# Fitting a helical minibinder to the ATP synthase epsilon chain

The surface this binder covers is a stretch of beta strands on the ATP synthase epsilon chain from Hyphomicrobiales. Its middle is largely hydrophobic, with acidic and polar side chains around it and a proline-containing loop along one side. The binder has 64 residues and lays two helices across this patch. Nothing here has been assayed: all structures and effects on binding are computed predictions.

Target sequence: MADGLKFDLVSPERLLFSEIVESVVVPGTEGYLTVLANHAPLMTTLRPGVIEIKAQSGTVTRFFVGGGLVDINASGLTILADEAMGAEQMTSDYLSERIRVSREDADNTGIDYITRTTARQRVSDLEDVQRWILPA

Starting binder: MKSKDEKLAEFFRRMLKILEEMKEFIEKYFAPDGGNEELYFFLMNILRFLFQSFLEMYLELRKQ

Co-folded model of the target and the binder:
């Protein structure tokens, strides 16, 4: 049996990551969650945030995700993300534009209440990412 | 105007949204604390099957 946690990160464009790792921290809608080998089965939704991967070597890799769905099962951890990129590719301009677009939806009384409320939460989550990732 | 890759990415996003909505619906109407435990787990197993089936088929499509 392989030691460690099999982790697959899939974006709309490609398979971004597929390795056996020590741990993965995911930004679940119920809070950040650390996944190790033999984690109990779980399916949860991602909020905008940062995935942190600790390789068995100890090397840490980080991905920004915009949202998606997480499945943990006996085979490992799989994330289907609607948007994902390496955290080093994140810029202040990129995050500001994503916040601007989400805020427009949050303020748009021409769309339904649930969509507006979801957009407000997304603005808050993106602002947290901006504070976490970007230097002072 | 859209390339094959752009169309497949859009298909991925649409399928992901459907899976998310299924999860939200199951959680809202079939939560196990309401006496629906057996049905809840059955529906969640269907969702997990669809998740894995979609993933396998999508990765195969992307190889082309």
């Amino acid at each position: 049996m392989a030691d460690g946690l099999k982790f697959d990160l899939v974006s709309p464009e490609r398979l971004l990551f597929s390795e056996i790792v020590e741990s993965v921290v995911v930004p679940g809608t119920e809070g950040y969650l650390t996944v190790l080998a033999n984690h109990a089965p779980l399916m949860t939704t991602l909020r905008p945030g940062v995935i942190e991967i600790k390789a068995q070597s100890g090397t840490v890799t980080r991905f920004f995700v915009g949202g998606g769905l997480v499945d943990i099962n006996a085979s490992g951890l799989t994330i289907l993300a609607d948007e994902a990129m390496g955290a080093e590719q994140m810029t202040s301009d990129y995050l500001s534009e994503r916040i601007r677009v989400s805020r427009e939806d949050a303020d748009n009384t021409g769309i339904d209440y649930i969509t507006r409320t979801t957009a407000r939460q997304r603005v808050s989550d993106l602002e947290d990412v901006q504070r976490w990732i970007l230097p002072a | 105007m859209k390339s094959k890759d752009e169309k497949l990415a859009e298909f991925f996003r649409r399928m992901l949204k459907i899976l998310e909505e299924m999860k939200e619906f199951i959680e809202k109407y079939f939560a196990p604390d309401g006496g629906n435990e057996e049905l809840y787990f059955f529906l969640m197993n269907i969702l997990r099957f669809l998740f894995q089936s979609f993933l396998e088929m999508y990765l195969e499509l992307r190889k082309q």

On binder helix 1, F12 and L16 lie against target L80 and its neighbours, while R13 forms a salt bridge with target E13. On helix 2, F51 spans the strands, R48 and Q52 engage target D71, and Y58 and R62 hydrogen bond to the backbone of target P12. Every swap is in the binder, and each mutant is made from, and compared with, the best design so far.

## Helix 1 over target P12 and L80

Predicted affinity after A9->W and L16->H is greatly reduced. Originally, binder A9 rests on target P12, and L16 fits against target G68, L80, A81 and D82. The mutant cannot be placed reliably on the target, so there are no new contacts to read. Tryptophan may be too bulky or histidine too polar, but this pair does not separate the two.

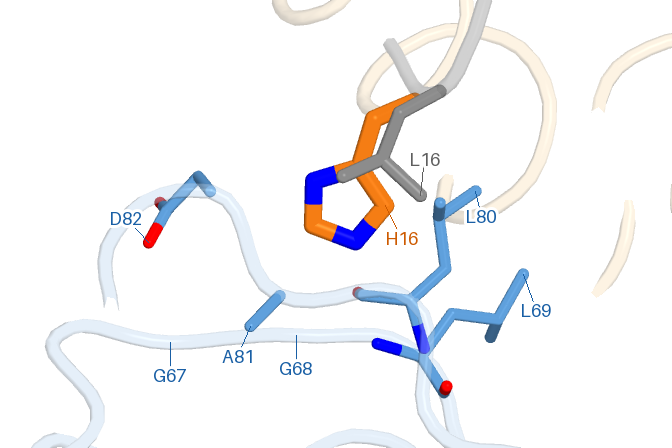
L16->H beside target G68, L80, A81 and D82, with the old side chain in gray, the new one in orange and target residues in blue. Throughout, dashed lines are the polar contacts of just the one model drawn; only those that persist from model to model count as bonds in the text.

For F12->M, the prediction is weakened binding. Methionine touches the same target residues as phenylalanine, namely V10, S11, P12 and L80, so those contacts do not explain the loss. Possibly a flat, rigid ring fills this space better than a flexible chain.

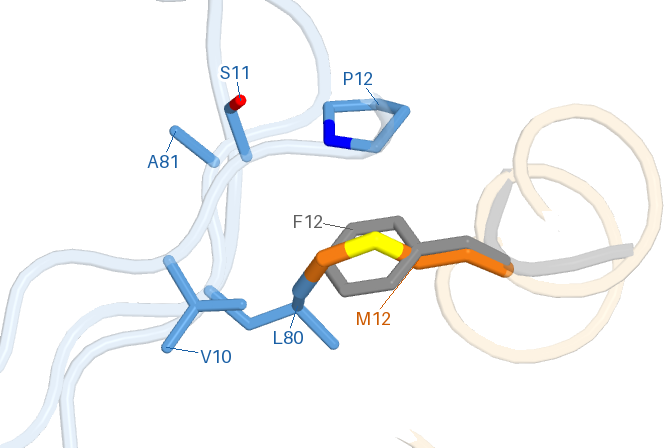
F12->M among target V10, S11, P12 and L80.

Once L16->D is made, the modelled interaction is severely undermined. Leucine's packing on target G68, L80, A81 and D82 disappears, and the new carboxylate sits near that of D82. The likely cost is both lost hydrophobic burial and repulsion between negative charges.

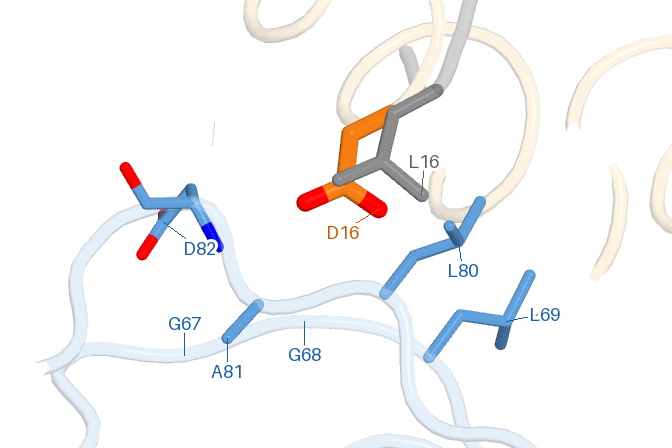
L16->D near target G68, L80, A81 and D82.

## The end of helix 2 and the neighbouring strands

When introduced into this binder, R62->V has essentially no predicted effect on binding. Arginine hydrogen bonds to the backbone of target P12 and leans on target E13, whereas valine makes no lasting contact. Those interactions seem to be worth little, perhaps because water competes for them. The starting design stays in place.

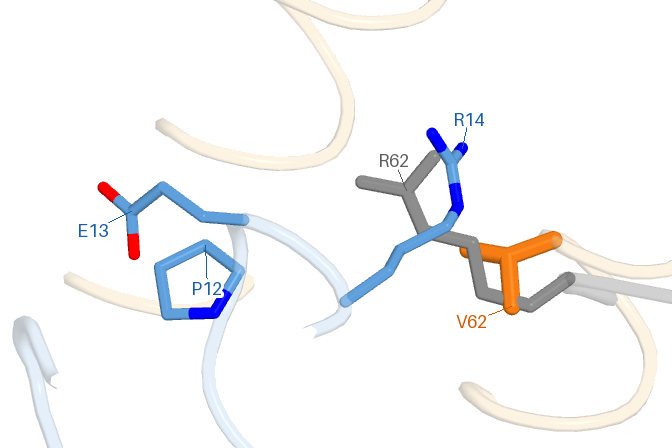
R62->V by target P12, E13 and R14.

The complex with the F54->I and L59->D mutant is predicted to be far less tight. Binder F54 sits against target L80, which isoleucine only grazes. Binder L59 just brushes target L15, and aspartate finds no steady partner there. Either reduced cover over L80 or an extra negative charge near an acidic surface could be responsible.

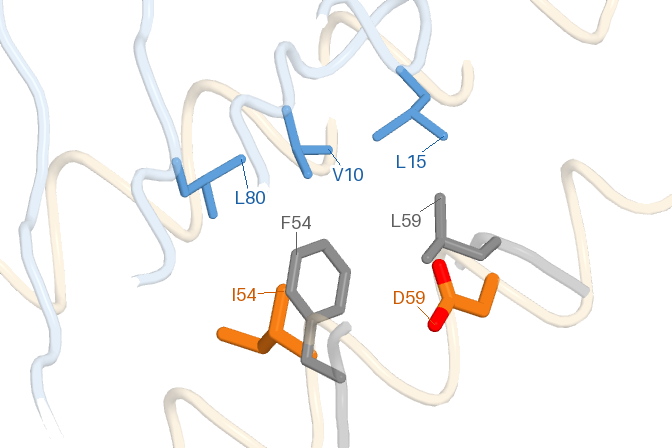
F54->I and L59->D with target V10, L15 and L80.

The binder with L16->I and Y58->I is expected to bind about as avidly as the best design so far, and is not carried forward. Binder I16 keeps target L80 and D82, trading G68 and A81 for P12. Binder I58 gives up the hydrogen bond to target P12 and meets target V10 instead. Binder F12 also loses much of its packing while K23 gains contacts at target M43 and T45, so gains and losses may cancel.

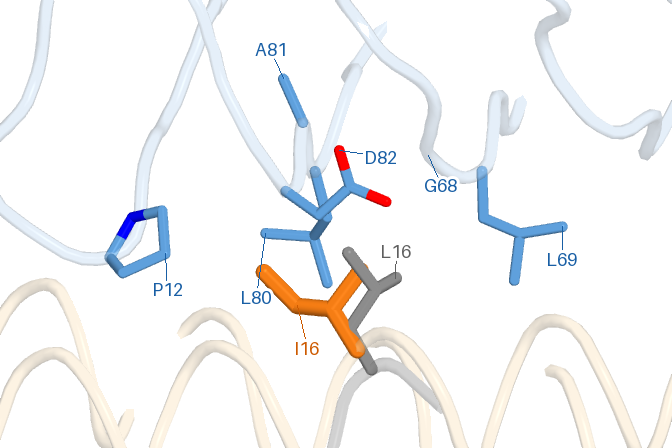
L16->I with target P12, G68, L80, A81 and D82.

## Around target G68 and L69

After F51->E, predicted affinity drops sharply. Binder F51 normally covers target M43, L69, D71, T78 and L80, and with glutamate no trustworthy binding arrangement emerges. A reasonable inference is that this mostly nonpolar site cannot pay for stripping water from a carboxylate, especially next to D71.

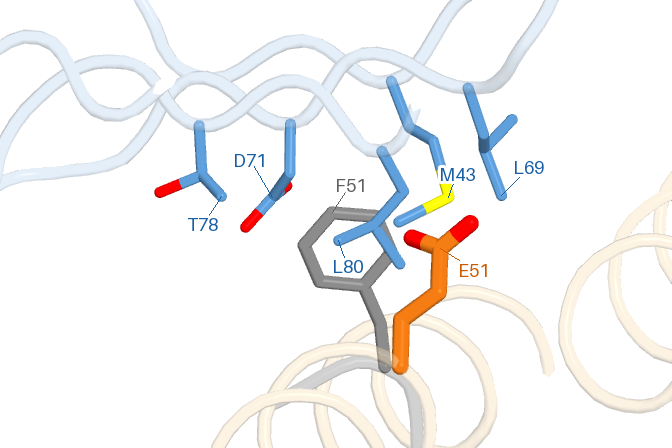
F51->E laid onto the earlier design's pose, with target M43, L69, D71, T78 and L80.

For E20->M, the prediction is improved binding. Binder E20 only skims target G68 and L69, while methionine settles against both. Glycine has no side chain and so leaves room beside the leucine, which a long nonpolar residue can plausibly fill. Removing a negative charge may also help. This mutant becomes the best design so far, and M20 is carried forward.

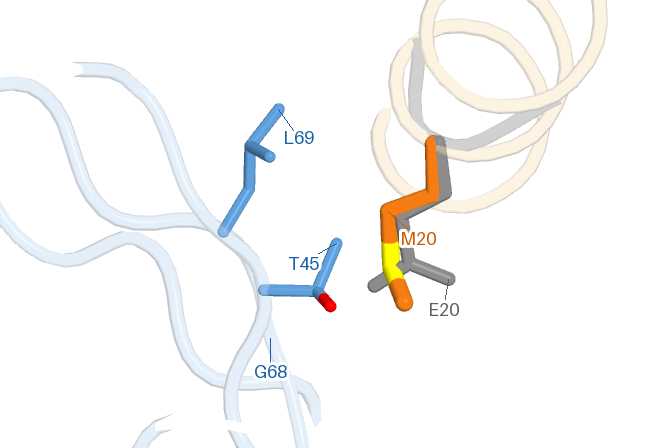
E20->M beside target T45, G68 and L69.

## The P12 loop and the central strands

Once R13->A is made, the computed interaction is weakened. Binder R13 lies against target P12 and pairs with target E13, and alanine is too short to do either. Compare binder R62, which touches the same loop but is dispensable: the salt bridge may be what sets R13 apart.

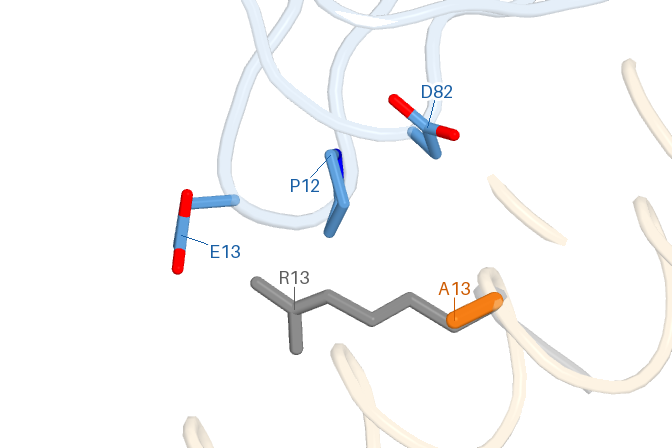
R13->A with target P12, E13 and D82.

Introduced together, F12->V and F51->M are predicted to impair binding. Binder V12 keeps target P12 and L80 but loses V10 and S11. Binder M51 keeps target M43 and L69 but loses D71, T78 and L80. The binder also shifts on the target, and its M20 comes off target L69. The rings may help seat the helices, though their separate shares are unresolved here.

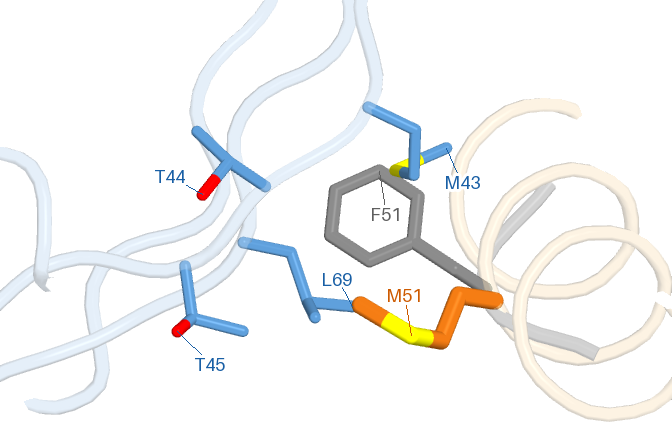
F51->M with target M43, T44, T45 and L69, the old binder laid onto the new pose.

With L47->I and F51->W, the modelled complex holds together much less tightly. Binder position 47 touches target M43 either way. Tryptophan keeps target L69, D71, T78 and L80 but leaves M43, and binder F54 loses its hold on L80. These modest changes do not fully explain so large a drop. The bigger ring may fit poorly, or beta-branched isoleucine may disturb the helix.

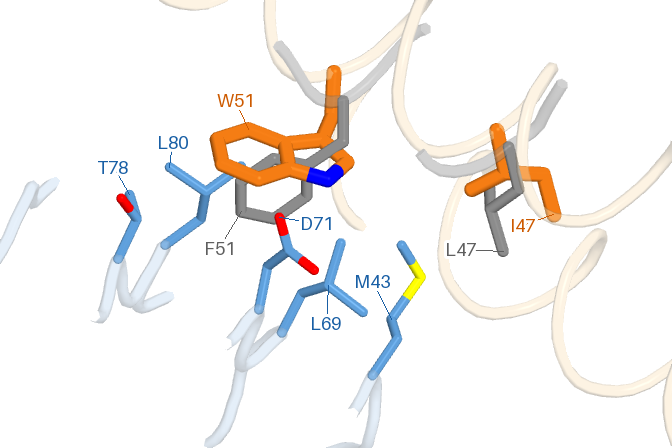
F51->W and L47->I against target M43, L69, D71, T78 and L80.

## Across target V10, T78 and L80

The binder carrying L16->S and L55->M is expected to bind far less avidly. Where binder L16 reaches target L80, A81 and D82, serine reaches only L80. Methionine makes firmer contact with target V10 and T78 than binder L55 does. The small, polar serine is the likelier culprit, given the aspartate result at that position, but neither swap is tested alone.

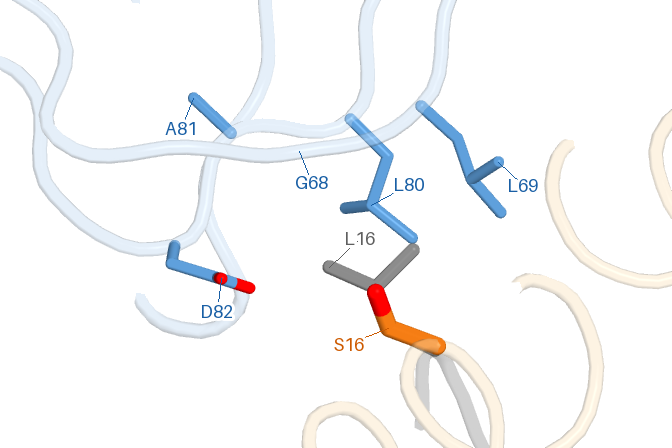
L16->S near target L80, A81 and D82.

Predicted affinity after Q52->Y and L55->K is improved. In the M20 design, binder Q52 no longer holds a steady contact, and L55 only grazes target V10, T78 and L80. Tyrosine now hydrogen bonds to target D71 and N73 and rests on D71 and T78. Lysine runs along target V10, T78 and L80 and forms a salt bridge with target D8.

Both residues combine a nonpolar body with a polar tip, which plausibly suits the border of a hydrophobic patch. The credit cannot be divided, and both swaps join M20 in the best design so far.

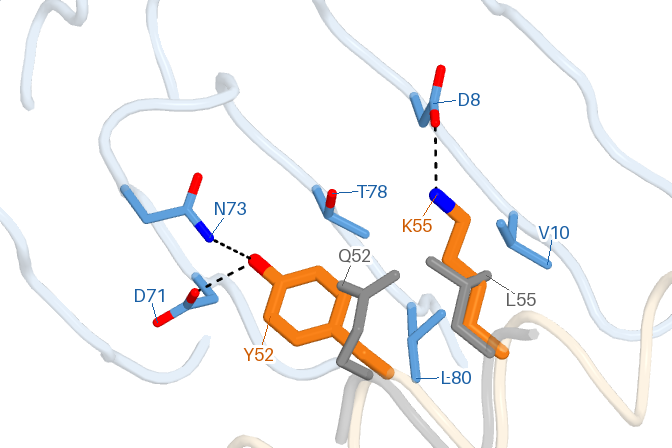
L55->K and Q52->Y with target D8, V10, D71, N73, T78 and L80.

For F51->M with R62->E, the prediction is weaker binding. Methionine retains most of the ring's partners but loses target M43. Glutamate drops the hydrogen bond to target P12 and scarcely reaches that loop. Binder K55 also loses packing on target D8 and T78, and binder Y58 loses its hydrogen bond. Since valine is tolerated at 62, the missing ring is a natural suspect, although an acid near target E13 could carry its own penalty.

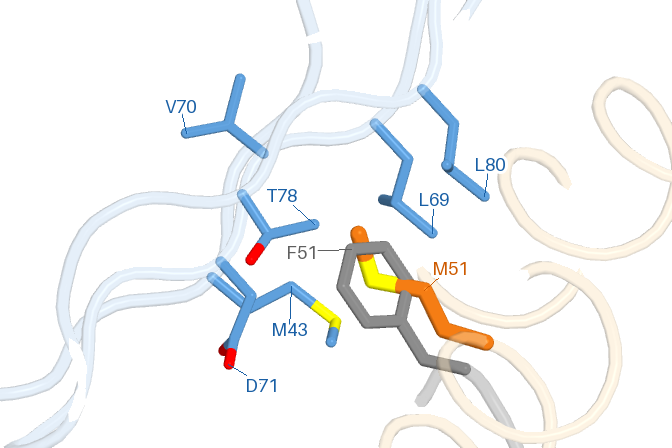
F51->M over target M43, L69, D71, T78 and L80.

When F12->L and R48->T go in together, they greatly impair predicted binding. Leucine holds only target P12, giving up V10, S11 and L80. Threonine cannot replace the salt bridge from binder R48 to target D71 and merely brushes target M43. The result fits a preference for phenylalanine at 12, but the lost charge pair may matter as well.

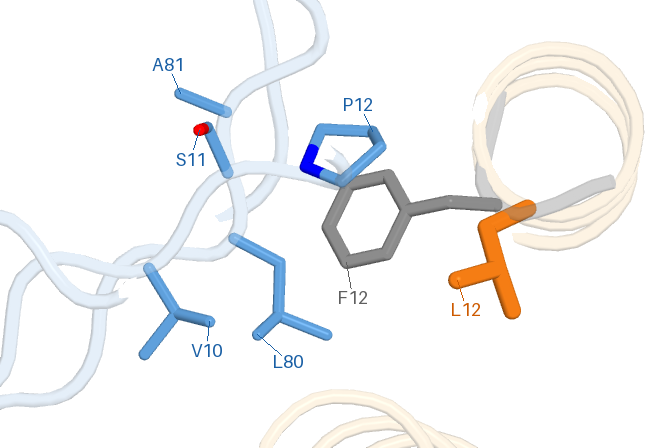
F12->L beside target V10, S11, P12 and L80.

## The loop rim and the surrounding binder surface

The complex with the F41->N and Y58->H mutant is computed to be about as tight as with the best design so far. Binder position 41 has no persistent target contact before or after. Histidine preserves tyrosine's packing and backbone hydrogen bond at target P12 and adds a bond to the backbone of target S11, apparently doing much the same job. Neither swap is kept.

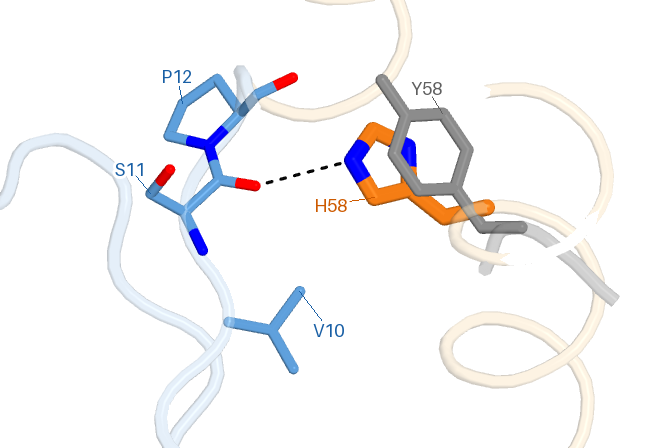
Y58->H next to target V10, S11 and P12.

The binder with M15->E is expected to bind about as avidly as before. Neither side chain steadily engages the target, and the swap is not retained. The contrast with aspartate at neighbouring binder position 16 is instructive. One step along a helix turns a side chain by about 100 degrees, which probably explains why an acid is tolerated here.

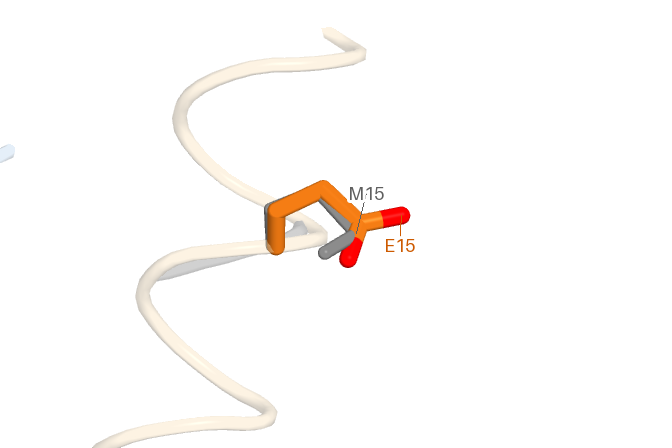
M15->E, with no target residue near enough to be drawn.

After R62->M, predicted affinity is essentially unchanged. The hydrogen bond to target P12 and the contact with target E13 give way to packing against target R14. As the valine mutant also suggests, this position does not seem to need arginine, but with no gain the swap is left out.

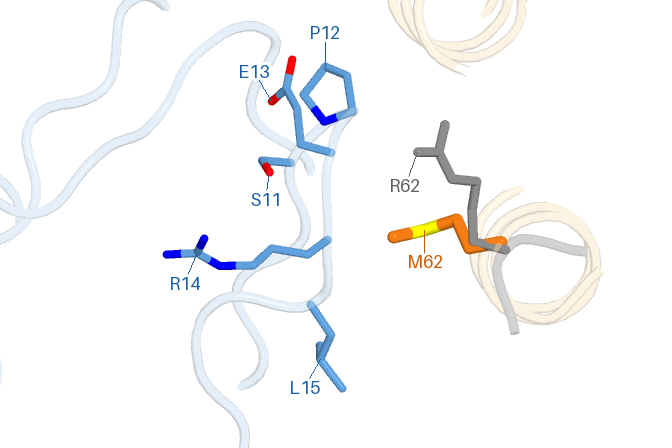
R62->M alongside target P12, E13 and R14.

For Y58->H alone, the prediction is about the same binding. Histidine again lies on target P12 and bonds to the backbone of both S11 and P12, where tyrosine bonds only to P12. An added hydrogen bond need not help, since its partners must first give up bonds to water. Binder Y58 stays.

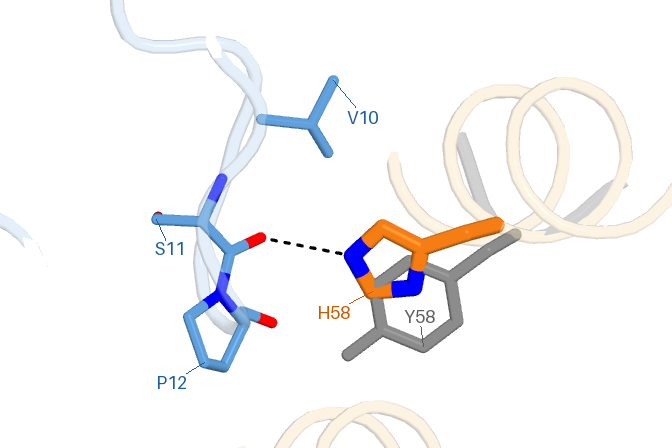
Y58->H with target V10, S11 and P12.

## What this surface wants from a binder

The best design overall carries E20->M, Q52->Y and L55->K. It is predicted to bind better than the starting design, and its interface is modelled with confidence.

Final binder: MKSKDEKLAEFFRRMLKILMEMKEFIEKYFAPDGGNEELYFFLMNILRFLFYSFKEMYLELRKQ

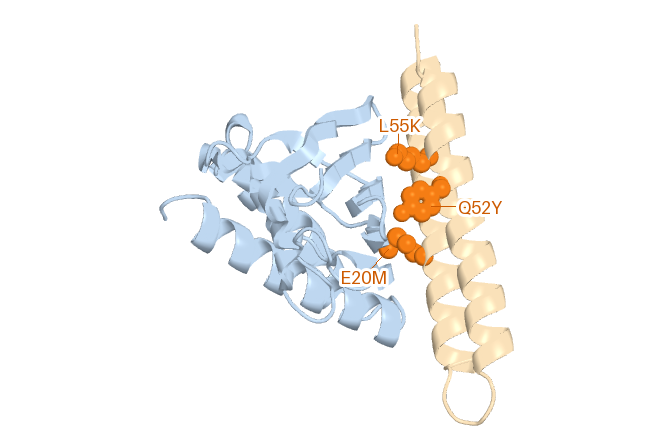
The whole final complex, with the target in pale blue, the binder in pale orange and the side chains that differ from the start as orange spheres.

The predictions favor a hydrophobic core around target L80, with phenylalanine at binder positions 12 and 51 and an aliphatic side chain at 16. Leucine serves there, and isoleucine is tolerated in one double mutant. Methionine at binder 20 extends this core over target G68 and L69.

Around the core, they favor side chains that reach the target's acids: binder R13 to target E13 and, supported as a pair, binder Y52 to target D71 and N73 with binder K55 to target D8. Binder R48 and F54 are sensible to keep, although each is changed only alongside another swap. Binder positions 15, 41, 58 and 62 each accept at least one alternative with little predicted effect.

The predictions argue most clearly against acids at binder 16 or 51, close to target D82 and D71. They also disfavor trimming binder R13 to alanine, and every mutant that replaces F12 or F51 is predicted to bind less well, whether the new side chain is smaller, more flexible or larger.